# Nanobody contacts with a Blautia helix-turn-helix protein

The target was a helix-turn-helix domain-containing protein from Blautia, possibly just one domain of it.

Target sequence: MAKYKAQITEMDIEIIKKMAANDMNVTQTALGLNYHRNTVVYHLEKIERITGHNPYSFYGLVELISKFG

Starting nanobody: QVQLVESGGGLVQAGGSLKVSCAASGRTVSDLFLAWFRQAPGKEREFVSGIFRGGRTEYADSVKGRFTISRDNTKNTVSLQMDSLKPEDTAVYYCAAIDPRRRYGGDYVAALYWGQGTQVTVSS

Predicted starting complex, target first:
């Protein structure tokens, strides 16, 4: 649980929360954060690699918000 | 604040059916991401099924084809119809909600809420 916190940055957490706020839509998340879509995808792939949770799935999102939200 | 109350759990024979329901208050269910999770004794909580605000559904592989998630905007409930039940479906079933637009200060903050759970026991 807490073992991932040193590797997950505030930017990663912001992206997780904005994915939830934007119905898991990467394009809308990127627009809302004023990031390029590829930046959001890069961070989501990083999050999945580090935590093992798929941020595109409902289960993954629930686990990520539970841990970092 | 969202409150979630599960109901409909019970004892059922393998191969049988059961429907669990979750009544939400504080927000309309159409504004929430809603999901069912379950936890058997000694095991980690696992995802069962979810429904997005737009109506898209997801299911864990272990329940696909047997379980159906639905919501009723009139009753403000989300339900899980469980058919072809197996002993390995025995667990406490938890309703969960993500409120993606909970406002705090000048920004939106997603919030996660859990119900108390309802016991489902499938006898062989």
């Amino acid at each position: 649980m807490a073992k991932y916190k040193a590797q997950i940055t505030e930017m990663d957490i912001e992206i997780i929360k904005k994915m939830a706020a934007n119905d898991m839509n990467v394009t809308q998340t990127a627009l809302g954060l004023n990031y390029h879509r590829n930046t959001v995808v890069y961070h989501l792939e990083k999050i999945e690699r580090i935590t093992g949770h798929n941020p595109y799935s409902f289960y993954g999102l629930v686990e990520l918000i539970s841990k970092f939200g | 604040q969202v409150q979630l109350v599960e109901s409909g759990g019970g004892l059922v024979q393998a191969g049988g059916s059961l429907k669990v329901s979750c009544a939400a208050s504080g927000r309309t269910v159409s504004d929430l991401f809603l999901a069912w999770f379950r936890q058997a004794p000694g095991k980690e909580r696992e995802f069962v099924s979810g429904i997005f605000r737009g109506g898209r559904t997801e299911y864990a592989d272990s329940v696909k084809g047997r379980f159906t998630i639905s919501r009723d905007n009139t009753k403000n409930t989300v339900s899980l119809q469980m058919d072809s039940l197996k002993p390995e479906d025995t667990a406490v079933y938890y309703c969960a909600a993500i409120d993606p637009r909970r406002r705090y200060g000048g920004d939106y903050v997603a919030a996660l809420y859990w119900g108390q759970g309802t016991q489902v026991t499938v006898s062989s």

All structures and binding effects here were computed, and would need confirming by experiment.

## Side chains in the CDR loops

The first step was Tyr108→Leu in the binder's CDR3 (numbering runs sequentially along each chain). The starting nanobody, the initial baseline, could not be placed reliably on the target, so its contacts were unknown. The variant was predicted to engage the target about as strongly as the baseline. Its placement was also uncertain, and the mutation was not kept.

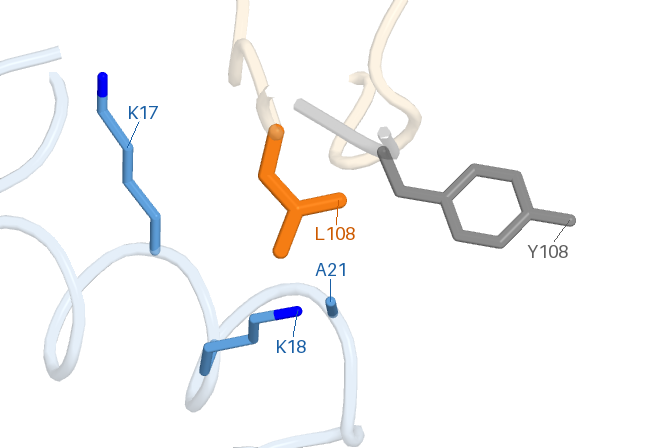
Tyr108→Leu with target Lys17, Lys18 and Ala21, showing the old side chain in gray, the new in orange and the target in blue. Throughout, dashed lines are the polar contacts of just the one model drawn; the text counts only contacts that most of the models share.

Ala110→Val added two methyl groups to another CDR3 residue. Set against the baseline, its computed binding was essentially indistinguishable. No dependable pose emerged, and alanine stayed.

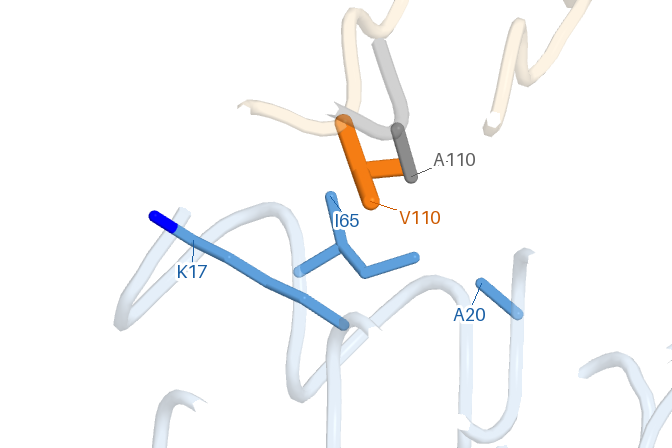
Ala110→Val with target Lys17, Ala20 and Ile65.

Phe52→Leu replaced an aromatic ring in CDR2 with a branched aliphatic group. With leucine swapped in, the nanobody was expected to bind much like the baseline, which was retained.

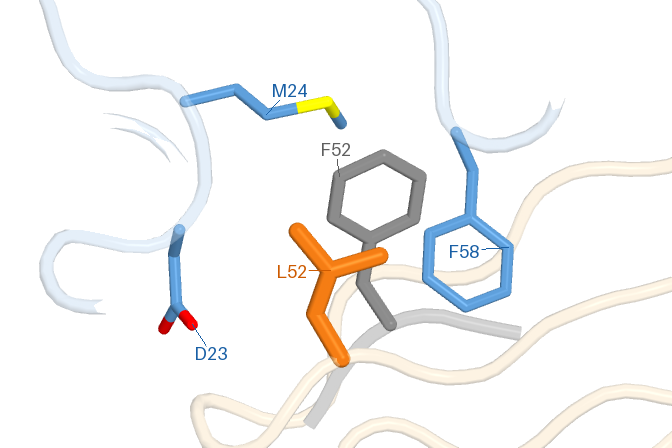
Phe52→Leu with target Asp23, Met24 and Phe58.

The next step combined Gly50→Asp and Arg53→Ser in CDR2 with Pro100→Met in CDR3. This variant was predicted to engage the target less strongly and was dropped. It added a negative charge, removed a positive one and lost proline's rigidity, any of which might have mattered.

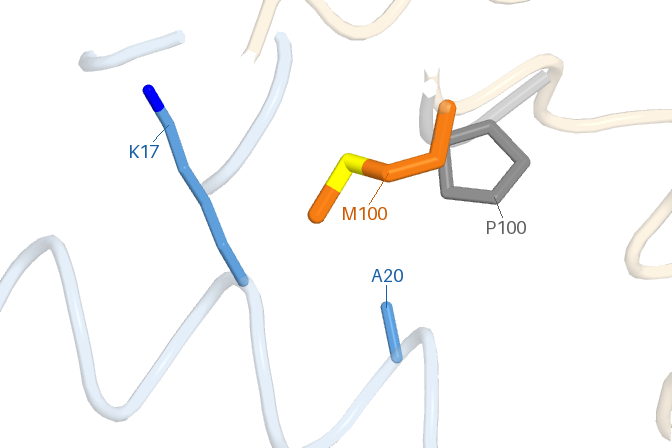
Pro100→Met with target Lys17 and Ala20, the old binder overlaid on the new pose.

Gly50→Lys and Phe52→Gln came together with Ile98→Gly in CDR3. Modelled binding was inferior to the baseline's. Losing two hydrophobic side chains was a plausible cause, though the added lysine could equally have been responsible.

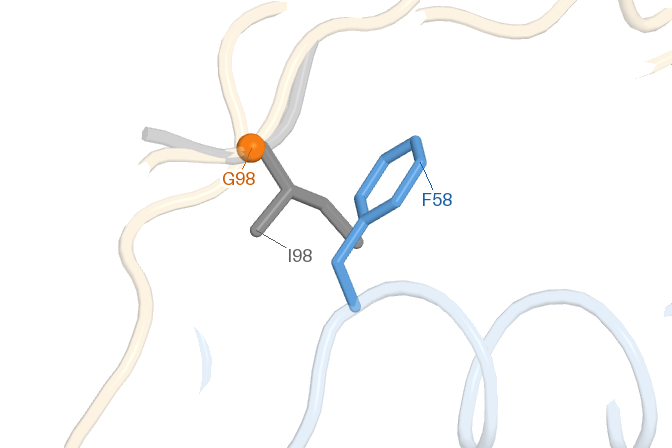
Ile98→Gly with target Phe58, the old binder overlaid on the new pose.

Phe52→Tyr preserved the CDR2 ring and gave it a hydroxyl. The nanobody ended up with roughly the baseline's predicted binding and still no settled position, so the mutation was set aside.

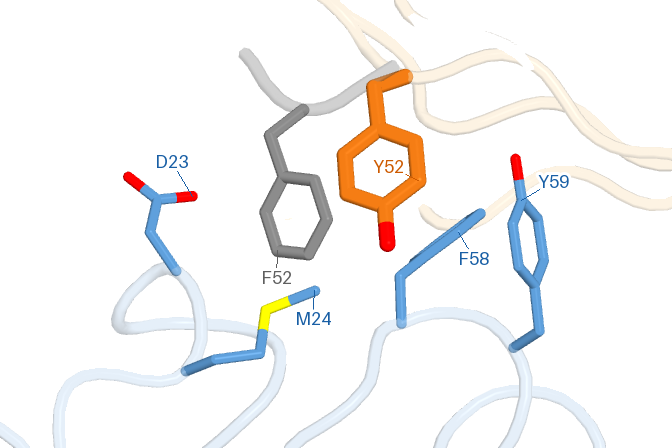
Phe52→Tyr with target Asp23, Met24, Phe58 and Tyr59.

Three leucines entered at once: Ala35→Leu in CDR1, and Ile51→Leu and Glu58→Leu in CDR2. The variant was computed to engage the target less strongly than the baseline. No trustworthy contacts explained why, but extra hydrophobic surface was evidently not enough.

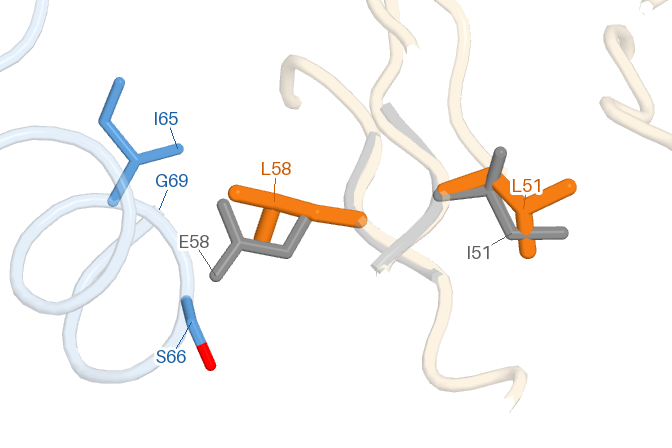
Glu58→Leu and Ile51→Leu with target Ile65, Ser66 and Gly69, the old binder overlaid on the new pose.

Ile51→Leu was then paired with Glu58→Lys and Pro100→Asp. Against the baseline, predicted binding was inferior. A charge reversal and a new charge arrived together, and their effects could not be separated from the leucine's.

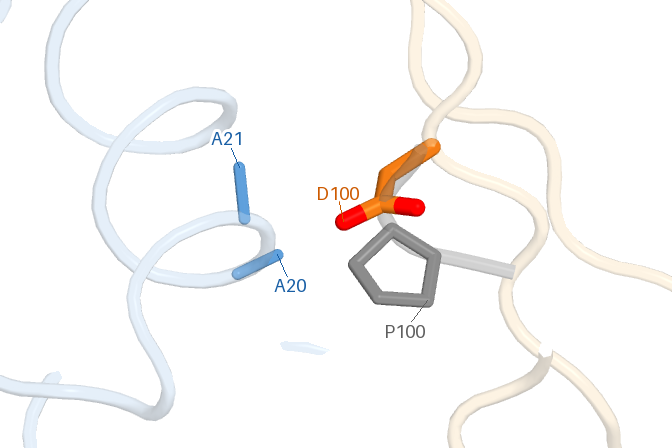
Pro100→Asp with target Ala20 and Ala21.

Tyr104→Leu removed a ring from the middle of CDR3. The resulting nanobody was expected to bind about like the baseline. With neither version convincingly docked, this said little about the position, and tyrosine remained.

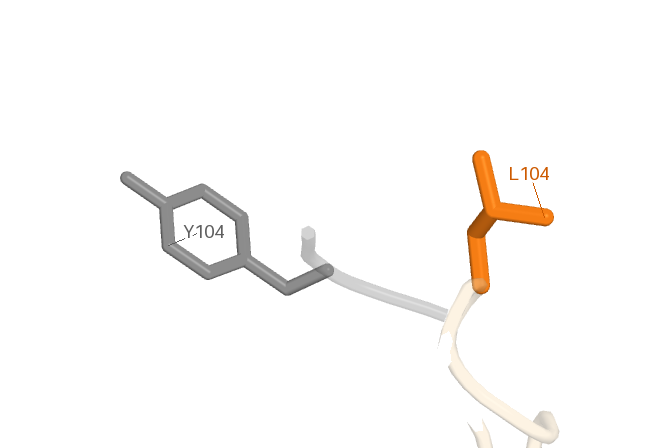
Tyr104→Leu, the old binder overlaid on the new pose, with no target residue near enough to draw.

## The far end of CDR3

Leu112→Asp put a short, charged side chain in place of a hydrophobic one whose partners were unknown. The variant was predicted to engage the target less strongly. The pose remained unclear, but either the new charge or the missing leucine could have been costly.

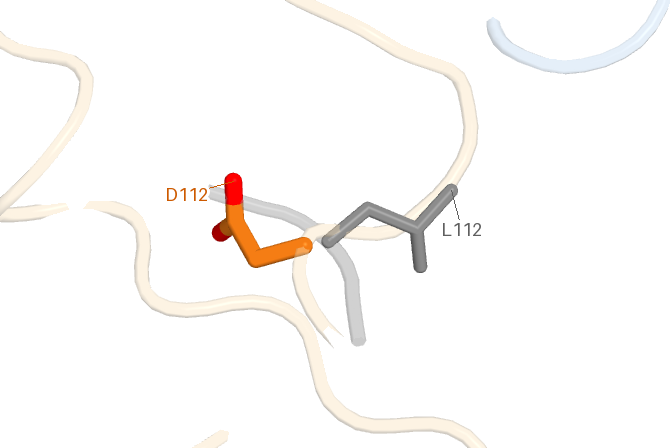
Leu112→Asp, the old binder overlaid on the new pose, with no target residue near enough to draw.

Leu112→Gln introduced a polar but uncharged group at the same position. Its computed binding was inferior to the baseline's. Charge alone therefore seemed an incomplete explanation, and the position probably favored a hydrophobic side chain.

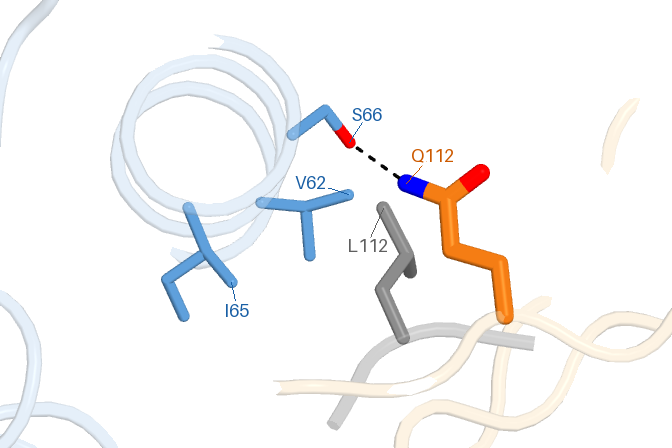
Leu112→Gln with target Val62, Ile65 and Ser66.

Leu112→Asn was combined with Gly50→Leu in CDR2 and Arg101→Val in CDR3. Swapping these in gave a weaker predicted binder. That fitted the pattern at position 112, although the other mutations may have contributed. The starting sequence remained the baseline.

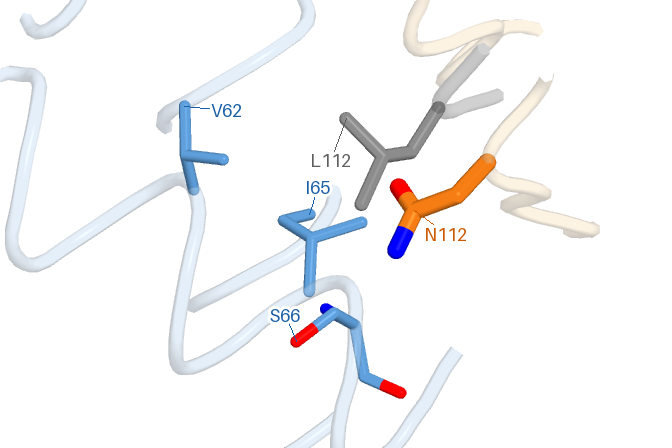
Leu112→Asn with target Val62, Ile65 and Ser66.

## The CDR2 and CDR3 faces

Phe52→Tyr, Tyr108→Leu and Ala110→Val were next made together, at positions still lacking assigned contacts. The variant was predicted to engage the target more strongly and became the baseline.

It also had a credible pose. Binder Tyr52 lay against target Asp23, Met24 and Phe58. Leu108 met the target's helical Lys17, Lys18 and Ala21, while Val110 touched Lys17, Ala20 and Ile65. Aliphatic groups can pack well against alanines and the hydrocarbon stems of lysines. Each mutation had made little difference alone, so the gain apparently depended on combining them, and no single one could take the credit.

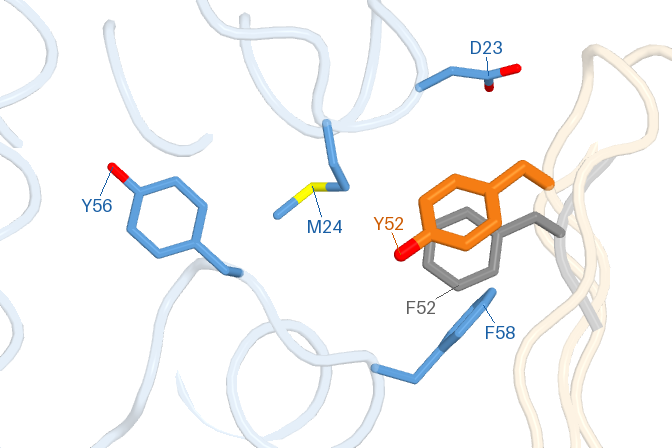
Phe52→Tyr with target Asp23, Met24, Tyr56 and Phe58.

## Around target Asp23 and Phe58

Phe33→His altered a CDR1 residue that had rested against target Ala20, Asp23, Met24 and Phe58. Modelled binding was superior to the baseline's, and the mutation was carried forward.

His33 stayed against Asp23 and Phe58 and formed a hydrogen bond to the backbone of Ala20. Binder Tyr52 lost its packing on Asp23 but gained a hydrogen bond to the backbone of target Phe58. The new bonds may have helped, or the smaller ring may simply have fitted better.

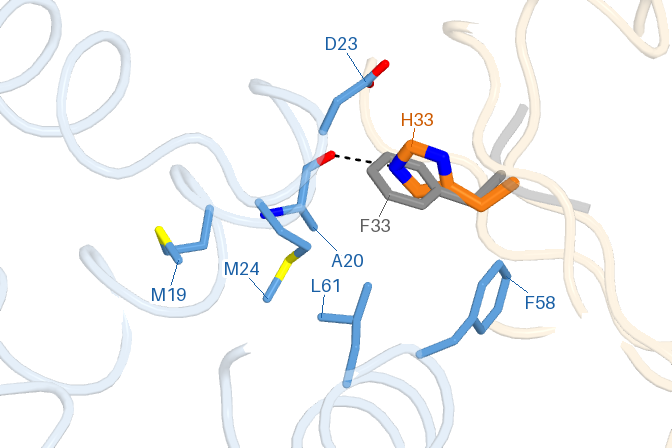
Phe33→His with target Met19, Ala20, Asp23, Met24, Phe58 and Leu61.

Glu58→Asp shortened a binder side chain that had packed against target Ser57 and Phe58 and hydrogen-bonded to the latter's backbone. With aspartate, the nanobody ended up a weaker predicted binder, so glutamate stayed.

Asp58 only grazed target Phe58, and Tyr52 also lost its hydrogen bond there. Since the charge was unchanged, the likely problem was reach: one methylene fewer left the carboxylate short of its partner.

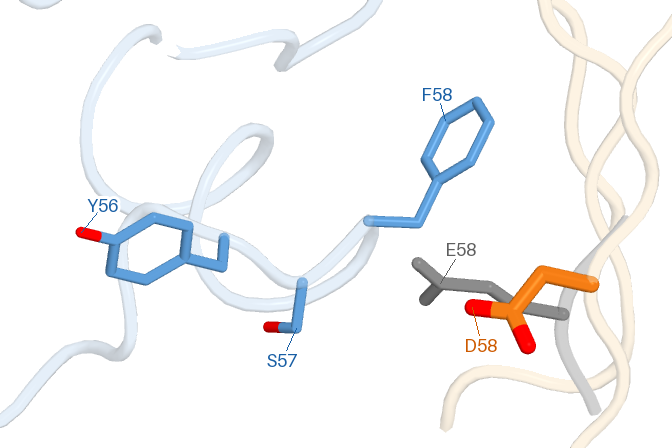
Binder Glu58→Asp with target Tyr56, Ser57 and Phe58.

His33→Leu removed the ring that had touched target Asp23 and Phe58 and bonded to the Ala20 backbone. This variant was predicted to engage the target far more strongly and became the baseline.

Leu33 packed only against Phe58. Binder Tyr52 regained its contact with Asp23, and binder Arg53 traded a salt bridge with Asp23 for a hydrogen bond from its own backbone. The histidine's hydrogen bond was thus dispensable. A reading that fitted all three residues tried here was that phenylalanine crowded the site, histidine eased it, and leucine offered hydrophobic contact while letting CDR2 settle.

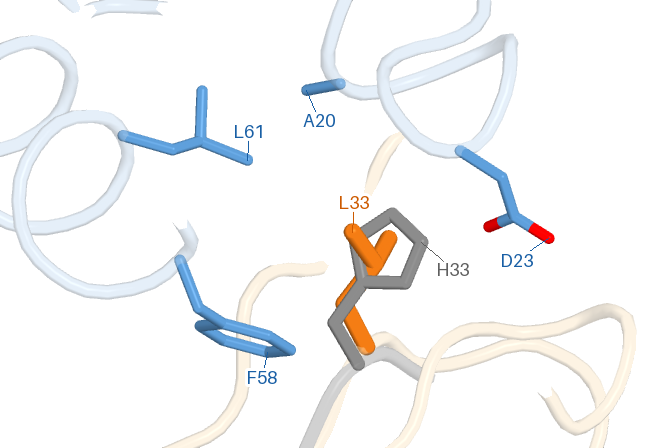
His33→Leu with target Ala20, Asp23, Phe58 and Leu61.

## Between the target's helices

Val110→Ile added one carbon to a binder residue nestled among target Lys17, Ala20 and Ile65. Set against the baseline, its computed binding was inferior, and valine was retained.

Ile110 still touched Lys17 and Ile65 but no longer Ala20. Binder Ile98 lost target Val62 and gained Ile65, while Leu112 lost both Val62 and Ser66. The extra bulk probably shifted CDR3 and disturbed its neighbors' packing.

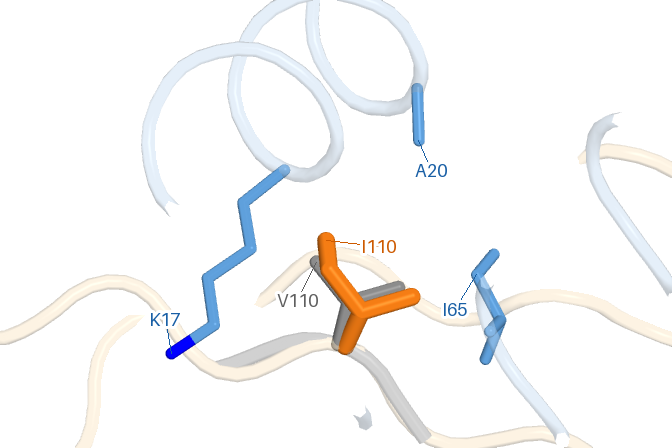
Val110→Ile with target Lys17, Ala20 and Ile65.

## The interface as a whole

The best design carried Phe33→Leu, Phe52→Tyr, Tyr108→Leu and Ala110→Val. It had a confidently modelled interface and far stronger predicted binding than the starting nanobody.

Final sequence: QVQLVESGGGLVQAGGSLKVSCAASGRTVSDLLLAWFRQAPGKEREFVSGIYRGGRTEYADSVKGRFTISRDNTKNTVSLQMDSLKPEDTAVYYCAAIDPRRRYGGDLVVALYWGQGTQVTVSS

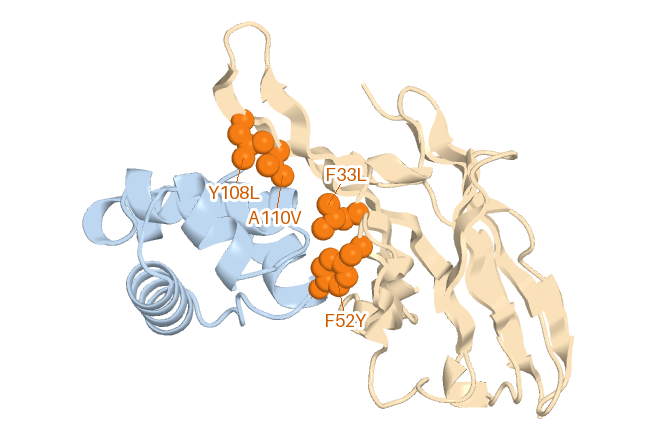
The final complex, with the target in pale blue, the binder in pale orange and the changed side chains as orange spheres.

The predictions favored hydrophobic cover for the target's Phe58, Tyr59 and Val62. Binder Leu33, Ala35, Phe47 and Tyr52 surrounded Phe58, with leucine preferred to either ring tried at position 33. Framework Phe37 and Phe47 met Tyr59, while Phe37, Ile98, Leu112 and Trp114 covered Val62. Along the helix bearing Lys17 and Ala21, the favored design used the aliphatic Leu108 and Val110, introduced together with Tyr52.

Polar contacts were more localized. Binder Arg53, Gly54 and Arg56 hydrogen-bonded with target Asp23, each bond involving a backbone group, and binder Glu58 needed its full length to reach the backbone of target Phe58. The predictions argued against shortening that glutamate, making position 112 polar or enlarging Val110 to isoleucine. Overall, they favored side chains sized to preserve their neighbors' contacts.